# Antibody Fv against a Rothia DUF6457 protein

The target is a DUF6457 domain-containing protein from the bacterium Rothia; the name marks a domain of unknown function. The binder is an antibody Fv, a heavy-chain and a light-chain variable domain. Nothing here is measured: the structures and all effects on binding are model predictions.

Target sequence: MTEKSPHDLELARQFLAQLADRLNLDPALIGQTMPHLLSMTKHVAHGVVRPAAPLAAFLVGYAAGQAPGQDADEQVEGVRAALEQVEILIDEYKERADG

Starting binder, heavy-chain then light-chain: VH: QVQLQQSGADLVRPGASVKLSCTASGFTDDFIRIHWVKQRPEQGLEWIGRIELDDGDTKYAPKFQDKATLTADTSSNTAYLQLSSLTSEDTAVYYCGRGITQGSWGQGTTLTVSS VL: DIVMTQSQKLMSTSVGDRVSITCKASQIISDSLAWYQQKPGQSPKPLIYLASNRNTGVPDRFTGSGSGTDFTLTINNVQSDDLADYFCLQYRQYPFTFGAGTKLELK

In silico complex, binder last:
Amino acid sequence: MTEKSPHDLELARQFLAQLADRLNLDPALIGQTMPHLLSMTKHVAHGVVRPAAPLAAFLVGYAAGQAPGQDADEQVEGVRAALEQVEILIDEYKERADG
Amino acid sequence: QVQLQQSGADLVRPGASVKLSCTASGFTDDFIRIHWVKQRPEQGLEWIGRIELDDGDTKYAPKFQDKATLTADTSSNTAYLQLSSLTSEDTAVYYCGRGITQGSWGQGTTLTVSS
Amino acid sequence: DIVMTQSQKLMSTSVGDRVSITCKASQIISDSLAWYQQKPGQSPKPLIYLASNRNTGVPDRFTGSGSGTDFTLTINNVQSDDLADYFCLQYRQYPFTFGAGTKLELK
């Protein structure tokens, strides 16, 4: 597993800001949520299974987009609320007994 | 089998700090999330917070944000609960658990705060 | 914070009876409810998750029901071994919160 360098994270930030612009989204949204999203995807990949991580991020974005806030702060809060539900599900999922 | 081994009972004075431990064993992966719960006879059960041992990520109940500090030692698979500025209201049994709804729980650590 | 109310603090019953323990949430928590059993001198033992799913090793006589705000743990054919405190827990949102508990005693 390649470690994440400051250079890699800055490259990702720049790419995602351009992507946000192309999708007509405020770049502040990804800029303010990126650390929480990266933490959540790491927890999903390690605590559930690697393929679920990008799909969980999709569901978070989709859920937050269903009732978007009017400004960047409200939109960030919508994403944080959805991320919290992922963390809670991981709390439940990781503790399930198979045997 | 997953087992959680908690530190022994402690008697401390008001104003001090204490650090309780919870060591996980009997599992085969590195992703361990430990929850802490406080139990007082007349106040019931209270969720303090949880910690991810791998990266130290924490979530606290707001009531405990200024009282409790959760830390971890990944090399020993040990979670720690530090309680500061102890008062008689901190007298309780403290449990650690792997998970909140289905997982194993430790046997509890009795903390007594007395003059 | 979501307040979980167990209105029955103490319940007395007899072996073979059916008992129902209730738990009410101060807001909708969907199915994110668990039940715990705690026998004297022991750690809490998880019984039910997602309102109705029994954990491994929990006898069929323990049944969870409800959704939204009103939940019930039903113990059919009560055994002497069922003497314990029973707590509900919501885990719909942080902070997770417990009910105050219901003590079940046998006559």

Residues are numbered sequentially along each chain, not by an antibody scheme. The site lies on target helices. One part carries Lys42, His43 and His46; the other runs from Glu84 to Asp98 and is mostly acidic, with Ile88 and Ile90 among the charges and Lys94 and Arg96 near its end. Each mutant below is built on the baseline, the best design so far.

## 1. Heavy-chain p.Asp55Lys/p.Arg98Lys

Asp55, in CDR-H2, forms a salt bridge with target Lys42 and a hydrogen bond with His43. Arg98, in CDR-H3, sits near target Lys94, a like charge.

Relative to the baseline, this mutant is predicted to bind worse, and the baseline stays. The model finds no reliable placement for it. A likely reason is that Lys55 sets a positive charge against Lys42 where a negative one was.

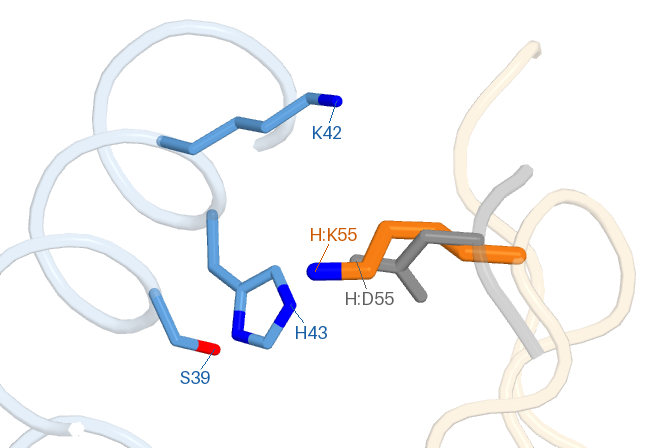
Heavy-chain p.Asp55Lys near target Ser39, Lys42 and His43, with the old side chain gray, the new one orange and target residues blue. In every panel, a dashed line is a polar contact in that particular model; some don't hold up in repeat predictions, and the text doesn't count them.

## 2. Heavy-chain p.Asp57Glu/p.Arg98Tyr/p.Ile100Thr

Asp57 (CDR-H2) packs against target His43. Arg98 lies near Lys94, and Ile100 (CDR-H3) makes a backbone hydrogen bond to Glu95.

Relative to the baseline, the affinity of this mutant for the target is predicted to be much lower, so it is dropped. No dependable pose emerges, and the contacts do not show which mutation is responsible.

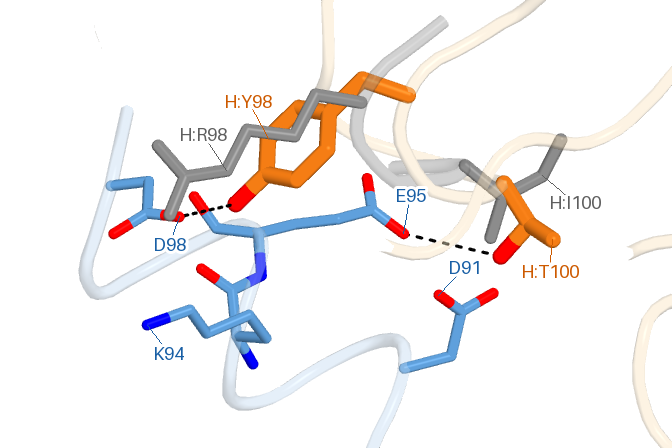
Heavy-chain p.Arg98Tyr and p.Ile100Thr near target Asp91, Lys94, Glu95 and Asp98.

## 3. Heavy-chain p.Asp55Trp with light-chain p.Tyr49Gln

Heavy-chain Asp55 again starts with its Lys42 salt bridge and His43 hydrogen bond. Light-chain Tyr49, a framework residue, only grazes target Arg96.

The mutant's grip on the target is predicted to be far looser than before, and the baseline is kept. The modelled complex is not trustworthy enough to read new contacts. Trp55 is large and uncharged, so it probably cannot replace the salt bridge to Lys42.

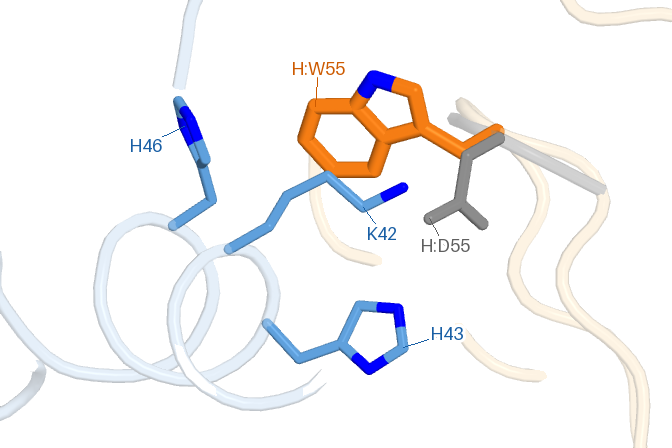
Heavy-chain p.Asp55Trp near target Lys42, His43 and His46.

## 4. Heavy-chain p.Phe31Asp/p.Asp57Ser/p.Gln102Glu

Phe31 (CDR-H1) packs against target His43, His46, Gly47, Ile90 and Lys94. Asp57 packs against His43. Gln102 (CDR-H3) makes a backbone hydrogen bond to Glu95 and packs on Glu95 and Arg96.

Relative to the baseline, this mutant is predicted to bind far worse and is not carried forward. Its position on the target is unresolved. Asp31 lacks the aromatic bulk with which Phe31 covers five target residues, which may be part of the cause.

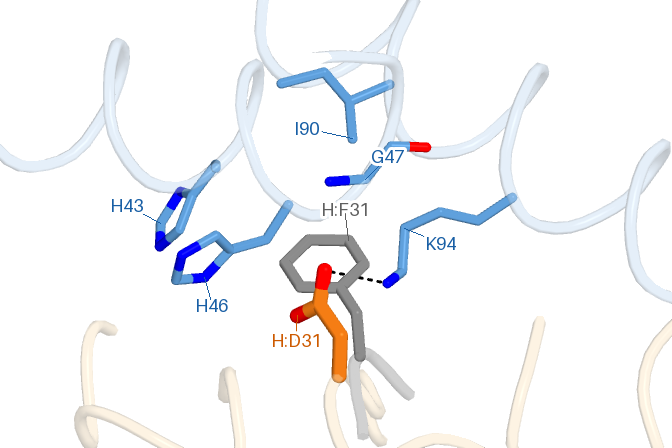
Heavy-chain p.Phe31Asp near target His43, His46, Gly47, Ile90 and Lys94.

## 5. Heavy-chain p.Thr101Tyr/p.Gly103Asn with light-chain p.Arg92Gln

Thr101 (CDR-H3) holds target Glu95 through a backbone hydrogen bond and a second hydrogen bond. Gly103 lies at the edge of Glu95. Light-chain Arg92 (CDR-L3) makes a backbone hydrogen bond to Gln85.

Relative to the baseline, the affinity for the target is predicted to be about the same, and the baseline stays. Tyr101 keeps the backbone bond, adds one to the backbone of Glu92 and packs on Glu92 and Glu95; Asn103 packs on Glu95; Gln92 keeps its bond. Meanwhile heavy-chain Arg50 loses a salt bridge with Glu87, and light-chain Tyr91 its packing on Glu92. Gains and losses plausibly cancel.

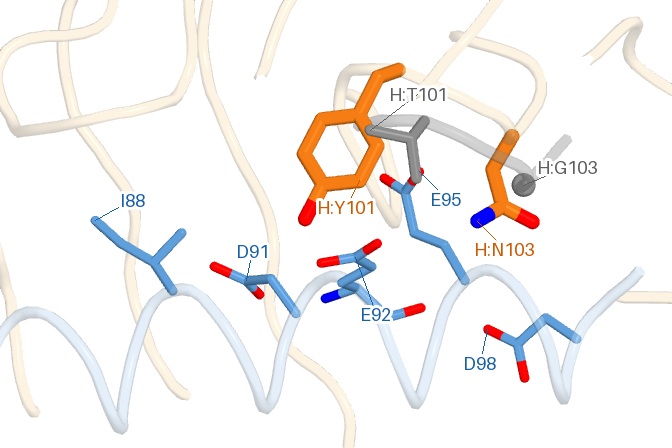
Heavy-chain p.Thr101Tyr and p.Gly103Asn near target Ile88, Asp91, Glu92, Glu95 and Asp98.

## 6. Heavy-chain p.Asp55Ser with light-chain p.Tyr94Phe

Heavy-chain Asp55 bridges to Lys42 and bonds to His43. Light-chain Tyr94 (CDR-L3) packs on target Glu84 and Ile88.

The mutant's grip on the target is predicted to be looser than before, so the baseline is unchanged. The model cannot settle on a pose. Ser55 is polar but uncharged, so the salt bridge to Lys42 is no longer possible, a likely contributor.

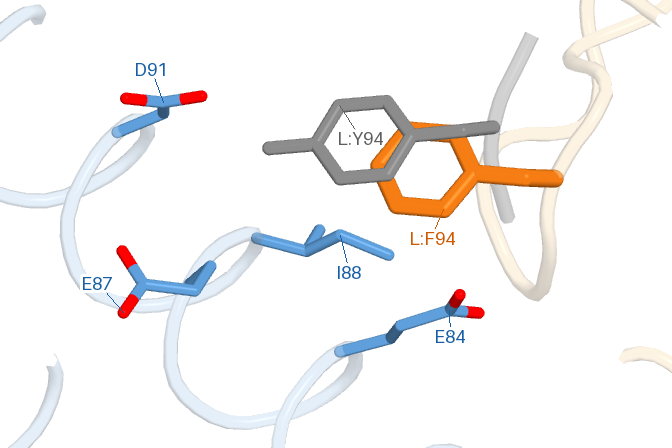
Light-chain p.Tyr94Phe near target Glu84, Glu87, Ile88 and Asp91.

## 7. Heavy-chain p.Asp54Trp/p.Ile100Val

Asp54 (CDR-H2) makes only marginal contact with target Lys42 and His46. Ile100 makes its backbone hydrogen bond to Glu95.

Relative to the baseline, this mutant is predicted to bind better, and it becomes the new baseline. Trp54 packs on Lys42 and His46, while Val100 keeps the backbone bond. Elsewhere on the heavy-chain, Val2 packs on Asp98, Asp30 hydrogen-bonds to His46 and Arg98 packs on Lys94. The broad aromatic surface of Trp54 may explain the gain, though the two mutations are not separated.

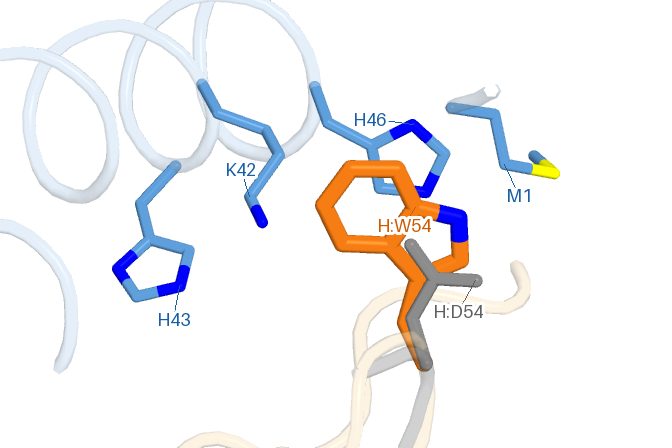
Heavy-chain p.Asp54Trp near target Met1, Lys42, His43 and His46.

## 8. Heavy-chain p.Glu52Gln/p.Gly99Ile with light-chain p.Tyr94Phe

Glu52 (CDR-H2) has no steady target contact, and Gly99 (CDR-H3) just reaches Glu95. Light-chain Tyr94 packs on Glu84 and Ile88.

Relative to the baseline, the affinity for the target is predicted to be lowered, and the mutant is set aside. Gln52 bonds to and packs on His43, Ile99 makes a backbone bond to Glu95, and Phe94 keeps its packing and adds a backbone bond to Glu84. However, Asp55 loses its His43 bond, Arg50 its Glu87 salt bridge and Trp54 its packing on Lys42. The new contacts perhaps come at the expense of these.

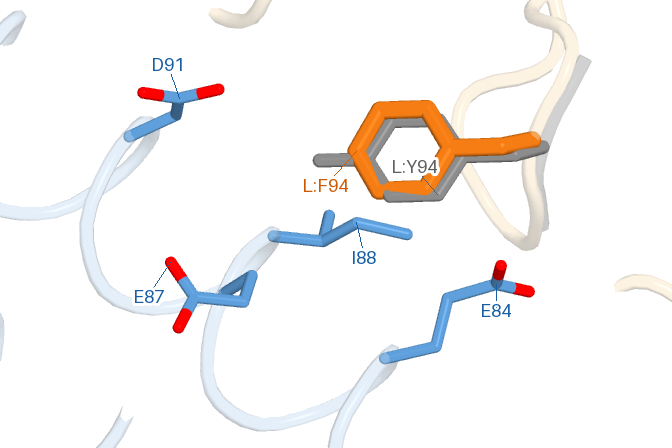
Light-chain p.Tyr94Phe near target Glu84, Glu87, Ile88 and Asp91.

## 9. Heavy-chain p.Phe31Tyr/p.Trp54Asp/p.Asp57Ser

Phe31 packs against His43, His46, Gly47, Ile90 and Lys94; Trp54 covers Lys42 and His46; Asp57 packs on His43.

The mutant's grip on the target is predicted to be looser than before, and the baseline stays. Tyr31 keeps most of the packing but leaves His43. Asp54 and Ser57 make only fleeting contacts, and Asp30 loses its bond to His46. The smaller Asp54 probably gives up the cover that Trp54 provides, although three mutations act together.

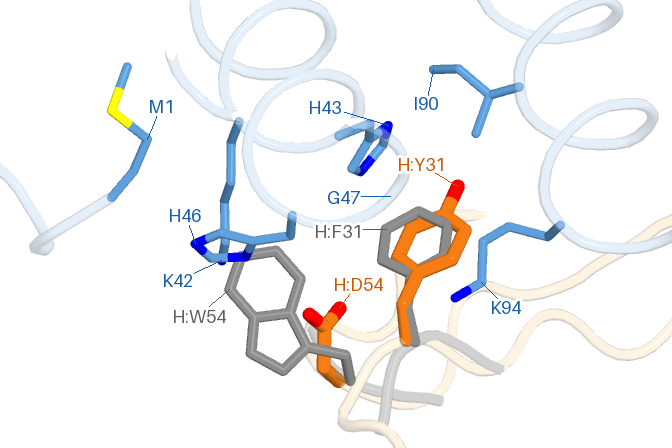
Heavy-chain p.Phe31Tyr and p.Trp54Asp near target Met1, Lys42, His43, His46, Gly47, Ile90 and Lys94.

## 10. Heavy-chain p.Asp55Glu/p.Asp57Thr

Asp55 holds Lys42 by a salt bridge and His43 by a hydrogen bond. Asp57 packs on His43.

Relative to the baseline, this mutant is predicted to bind worse and is not adopted. Glu55 retains both contacts and Thr57 still packs on His43. Heavy-chain Glu52 now packs on His43 and comes close to target Glu87; that like-charge approach is a possible cost.

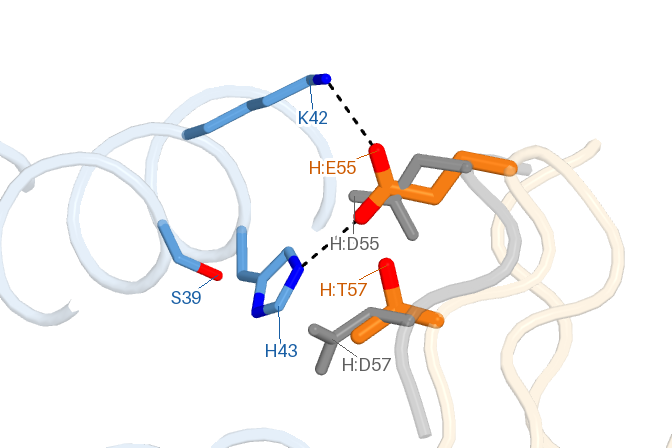
Heavy-chain p.Asp55Glu and p.Asp57Thr near target Ser39, Lys42 and His43.

## 11. Heavy-chain p.Gly103Arg with light-chain p.Arg92Glu/p.Tyr94Phe

Gly103 now makes a backbone hydrogen bond to Glu95. Light-chain Arg92 holds Gln85 with a backbone bond and a further hydrogen bond, and Tyr94 packs on Glu84 and Ile88.

Relative to the baseline, the affinity for the target is predicted to be much lower, so the baseline remains. No credible pose is found. Light-chain Glu92 brings a negative charge to an acidic stretch, which may contribute.

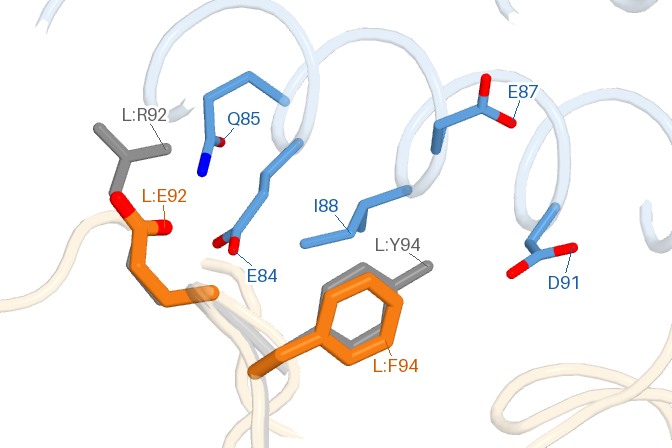
Light-chain p.Tyr94Phe and p.Arg92Glu, laid onto the earlier design's pose, near target Glu84, Gln85, Glu87, Ile88 and Asp91.

## 12. Heavy-chain p.Arg33His/p.Gly103His

Arg33 (CDR-H1) forms salt bridges with Glu87 and Asp91 and hydrogen bonds to His43 and the backbone of Glu87. Gly103 makes its backbone bond to Glu95.

The mutant's grip on the target is predicted to be tighter than before, and it becomes the new baseline. His33 bonds to and packs on Asp91 alone, and Arg50 loses its Glu87 salt bridge. His103 keeps the backbone bond and adds a hydrogen bond and packing on Glu95. Since position 33 loses contacts, the polar side chain gained at 103 is the likelier source of improvement, but this is not isolated.

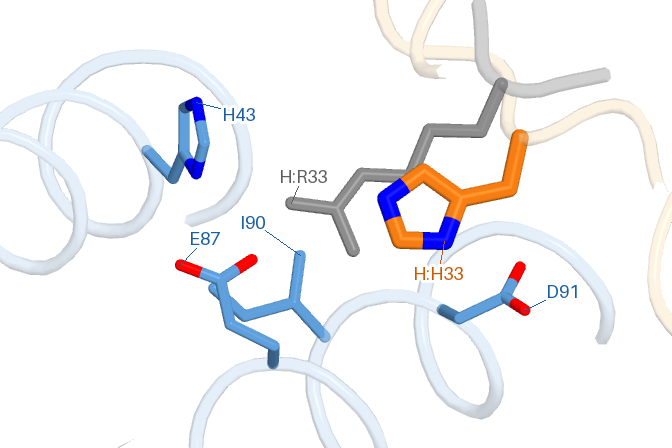
Heavy-chain p.Arg33His near target His43, Glu87, Ile90 and Asp91.

## 13. Heavy-chain p.His103Trp with light-chain p.Tyr94Val

His103 bonds to and packs on Glu95. Light-chain Tyr94 packs on Glu84 and Ile88.

Relative to the baseline, this mutant is predicted to bind far worse, and it is discarded. The model offers no stable arrangement. Trp103 is bulkier and less polar than His beside the charged Glu95, a plausible factor.

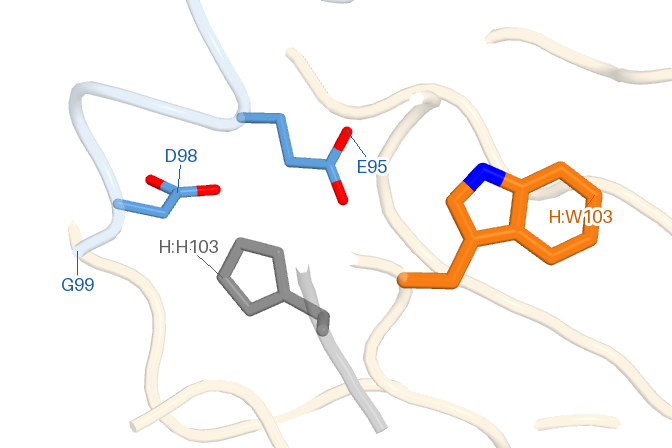
Heavy-chain p.His103Trp, laid onto the earlier design's pose, near target Glu95, Asp98 and Gly99.

## 14. Heavy-chain p.Asp55Glu with light-chain p.Thr56Tyr/p.Tyr94Val

Heavy-chain Asp55 contacts Lys42 and His43. Light-chain Thr56 (CDR-L2) has no steady target contact, while Tyr94 packs on Glu84 and Ile88.

Relative to the baseline, the affinity for the target is predicted to be much lower, and the baseline stays. Again the pose is unreliable. Val94 lacks the aromatic ring that covers Glu84 and Ile88, which may matter.

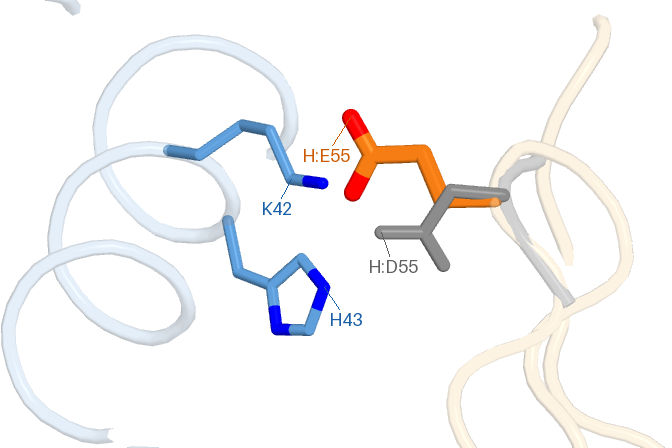
Heavy-chain p.Asp55Glu, laid onto the earlier design's pose, near target Lys42 and His43.

## 15. Heavy-chain p.Glu52Asn with light-chain p.Ser30Leu/p.Phe96Gly

Heavy-chain Glu52 and light-chain Ser30 (CDR-L1) have no steady target contact. Light-chain Phe96 (CDR-L3) packs on Ile88.

The mutant's grip on the target is predicted to be tighter than before, and it becomes the new baseline. Asn52 merely skims His43, and neither Leu30 nor Gly96 holds the target. Heavy-chain Val100 gains a backbone bond to Asp91 and packing on Asp91 and Glu92, while Arg98 loses a salt bridge with Asp91 and Gln102 its contacts with Glu95. These shifts do not clearly explain the gain.

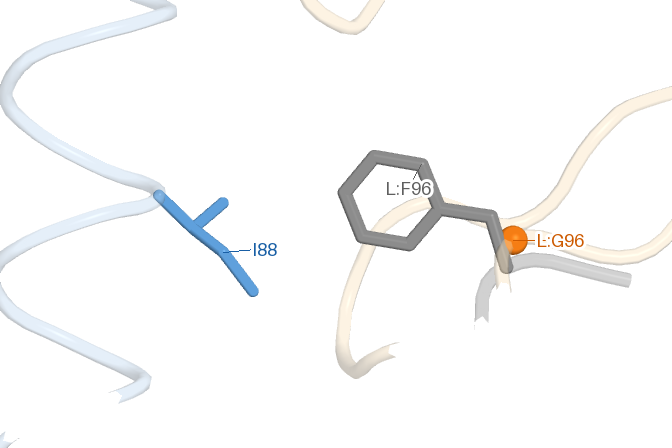
Light-chain p.Phe96Gly near target Ile88.

## 16. Heavy-chain p.Arg98Lys/p.His103Lys with light-chain p.Tyr91Trp

Arg98 now forms a salt bridge with Asp98, bonds to the backbone of Lys94 and packs on Lys94, Glu95 and Asp98. His103 bonds to Asp98 and the backbone of Glu95 and packs on both residues. Light-chain Tyr91 packs on Glu92.

Relative to the baseline, this mutant is predicted to bind worse, and the baseline stands. Lys98 keeps the salt bridge but not the bond to Lys94; Lys103 keeps only Glu95; Trp91 adds packing on Ile88. Lysine preserves positive charge but has fewer hydrogen-bonding groups than arginine, a likely part of the loss.

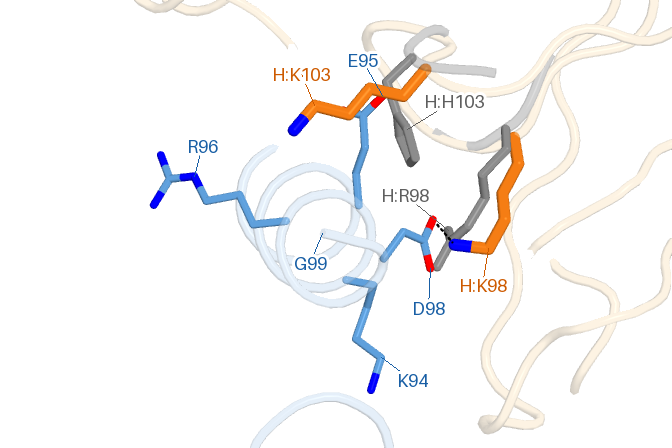
Heavy-chain p.Arg98Lys and p.His103Lys near target Lys94, Glu95, Arg96, Asp98 and Gly99.

## The final design

The best design is the mutant of section 15. It carries heavy-chain p.Arg33His/p.Glu52Asn/p.Asp54Trp/p.Ile100Val/p.Gly103His and light-chain p.Ser30Leu/p.Phe96Gly, and its affinity is predicted to be far higher than that of the starting design.

Final binder, heavy-chain then light-chain: VH: QVQLQQSGADLVRPGASVKLSCTASGFTDDFIHIHWVKQRPEQGLEWIGRINLWDGDTKYAPKFQDKATLTADTSSNTAYLQLSSLTSEDTAVYYCGRGVTQHSWGQGTTLTVSS VL: DIVMTQSQKLMSTSVGDRVSITCKASQIILDSLAWYQQKPGQSPKPLIYLASNRNTGVPDRFTGSGSGTDFTLTINNVQSDDLADYFCLQYRQYPGTFGAGTKLELK

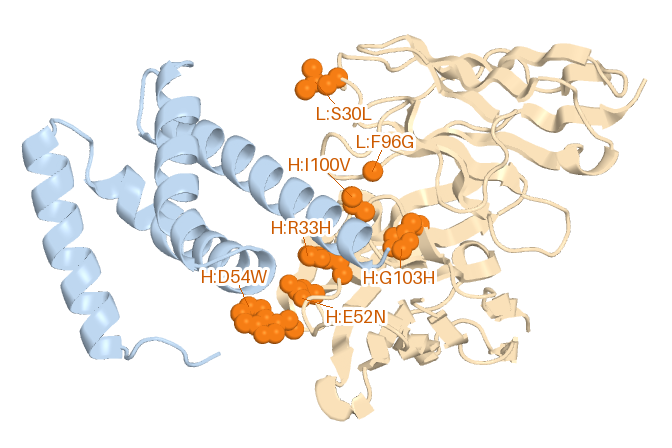
The whole final complex, with the target pale blue, the binder pale orange and the side chains that differ from the start shown as orange spheres.

## What this target wants from a binder

The predictions favor complementary charge and aromatic cover. At the Lys42/His43/His46 end, heavy-chain position 55 suits Asp: Lys, Trp, Ser and Glu all appear in mutants predicted to be weaker, though always with other mutations. Keeping the contacts may not be enough, as Glu55 suggests. Position 54 favors a broad aromatic such as Trp, and position 31 favors Phe, whose packing spans both parts of the site.

At the acidic end, heavy-chain Arg98 and His103 suit Glu95 and Asp98, with Arg98 also reaching the backbone of Lys94. Lys at both positions, or Trp at 103, comes with predicted losses. Val100 and Thr101 add backbone hydrogen bonds there.

On the light-chain, Tyr94 is best left alone, since every mutant with Phe or Val there is predicted to be weaker, again never in isolation. Phe96 appears dispensable, at least alongside its companion mutations. The main things to avoid are positive charge facing Lys42, negative charge added beside the acidic stretch, and loss of aromatic bulk at heavy-chain positions 31 and 54.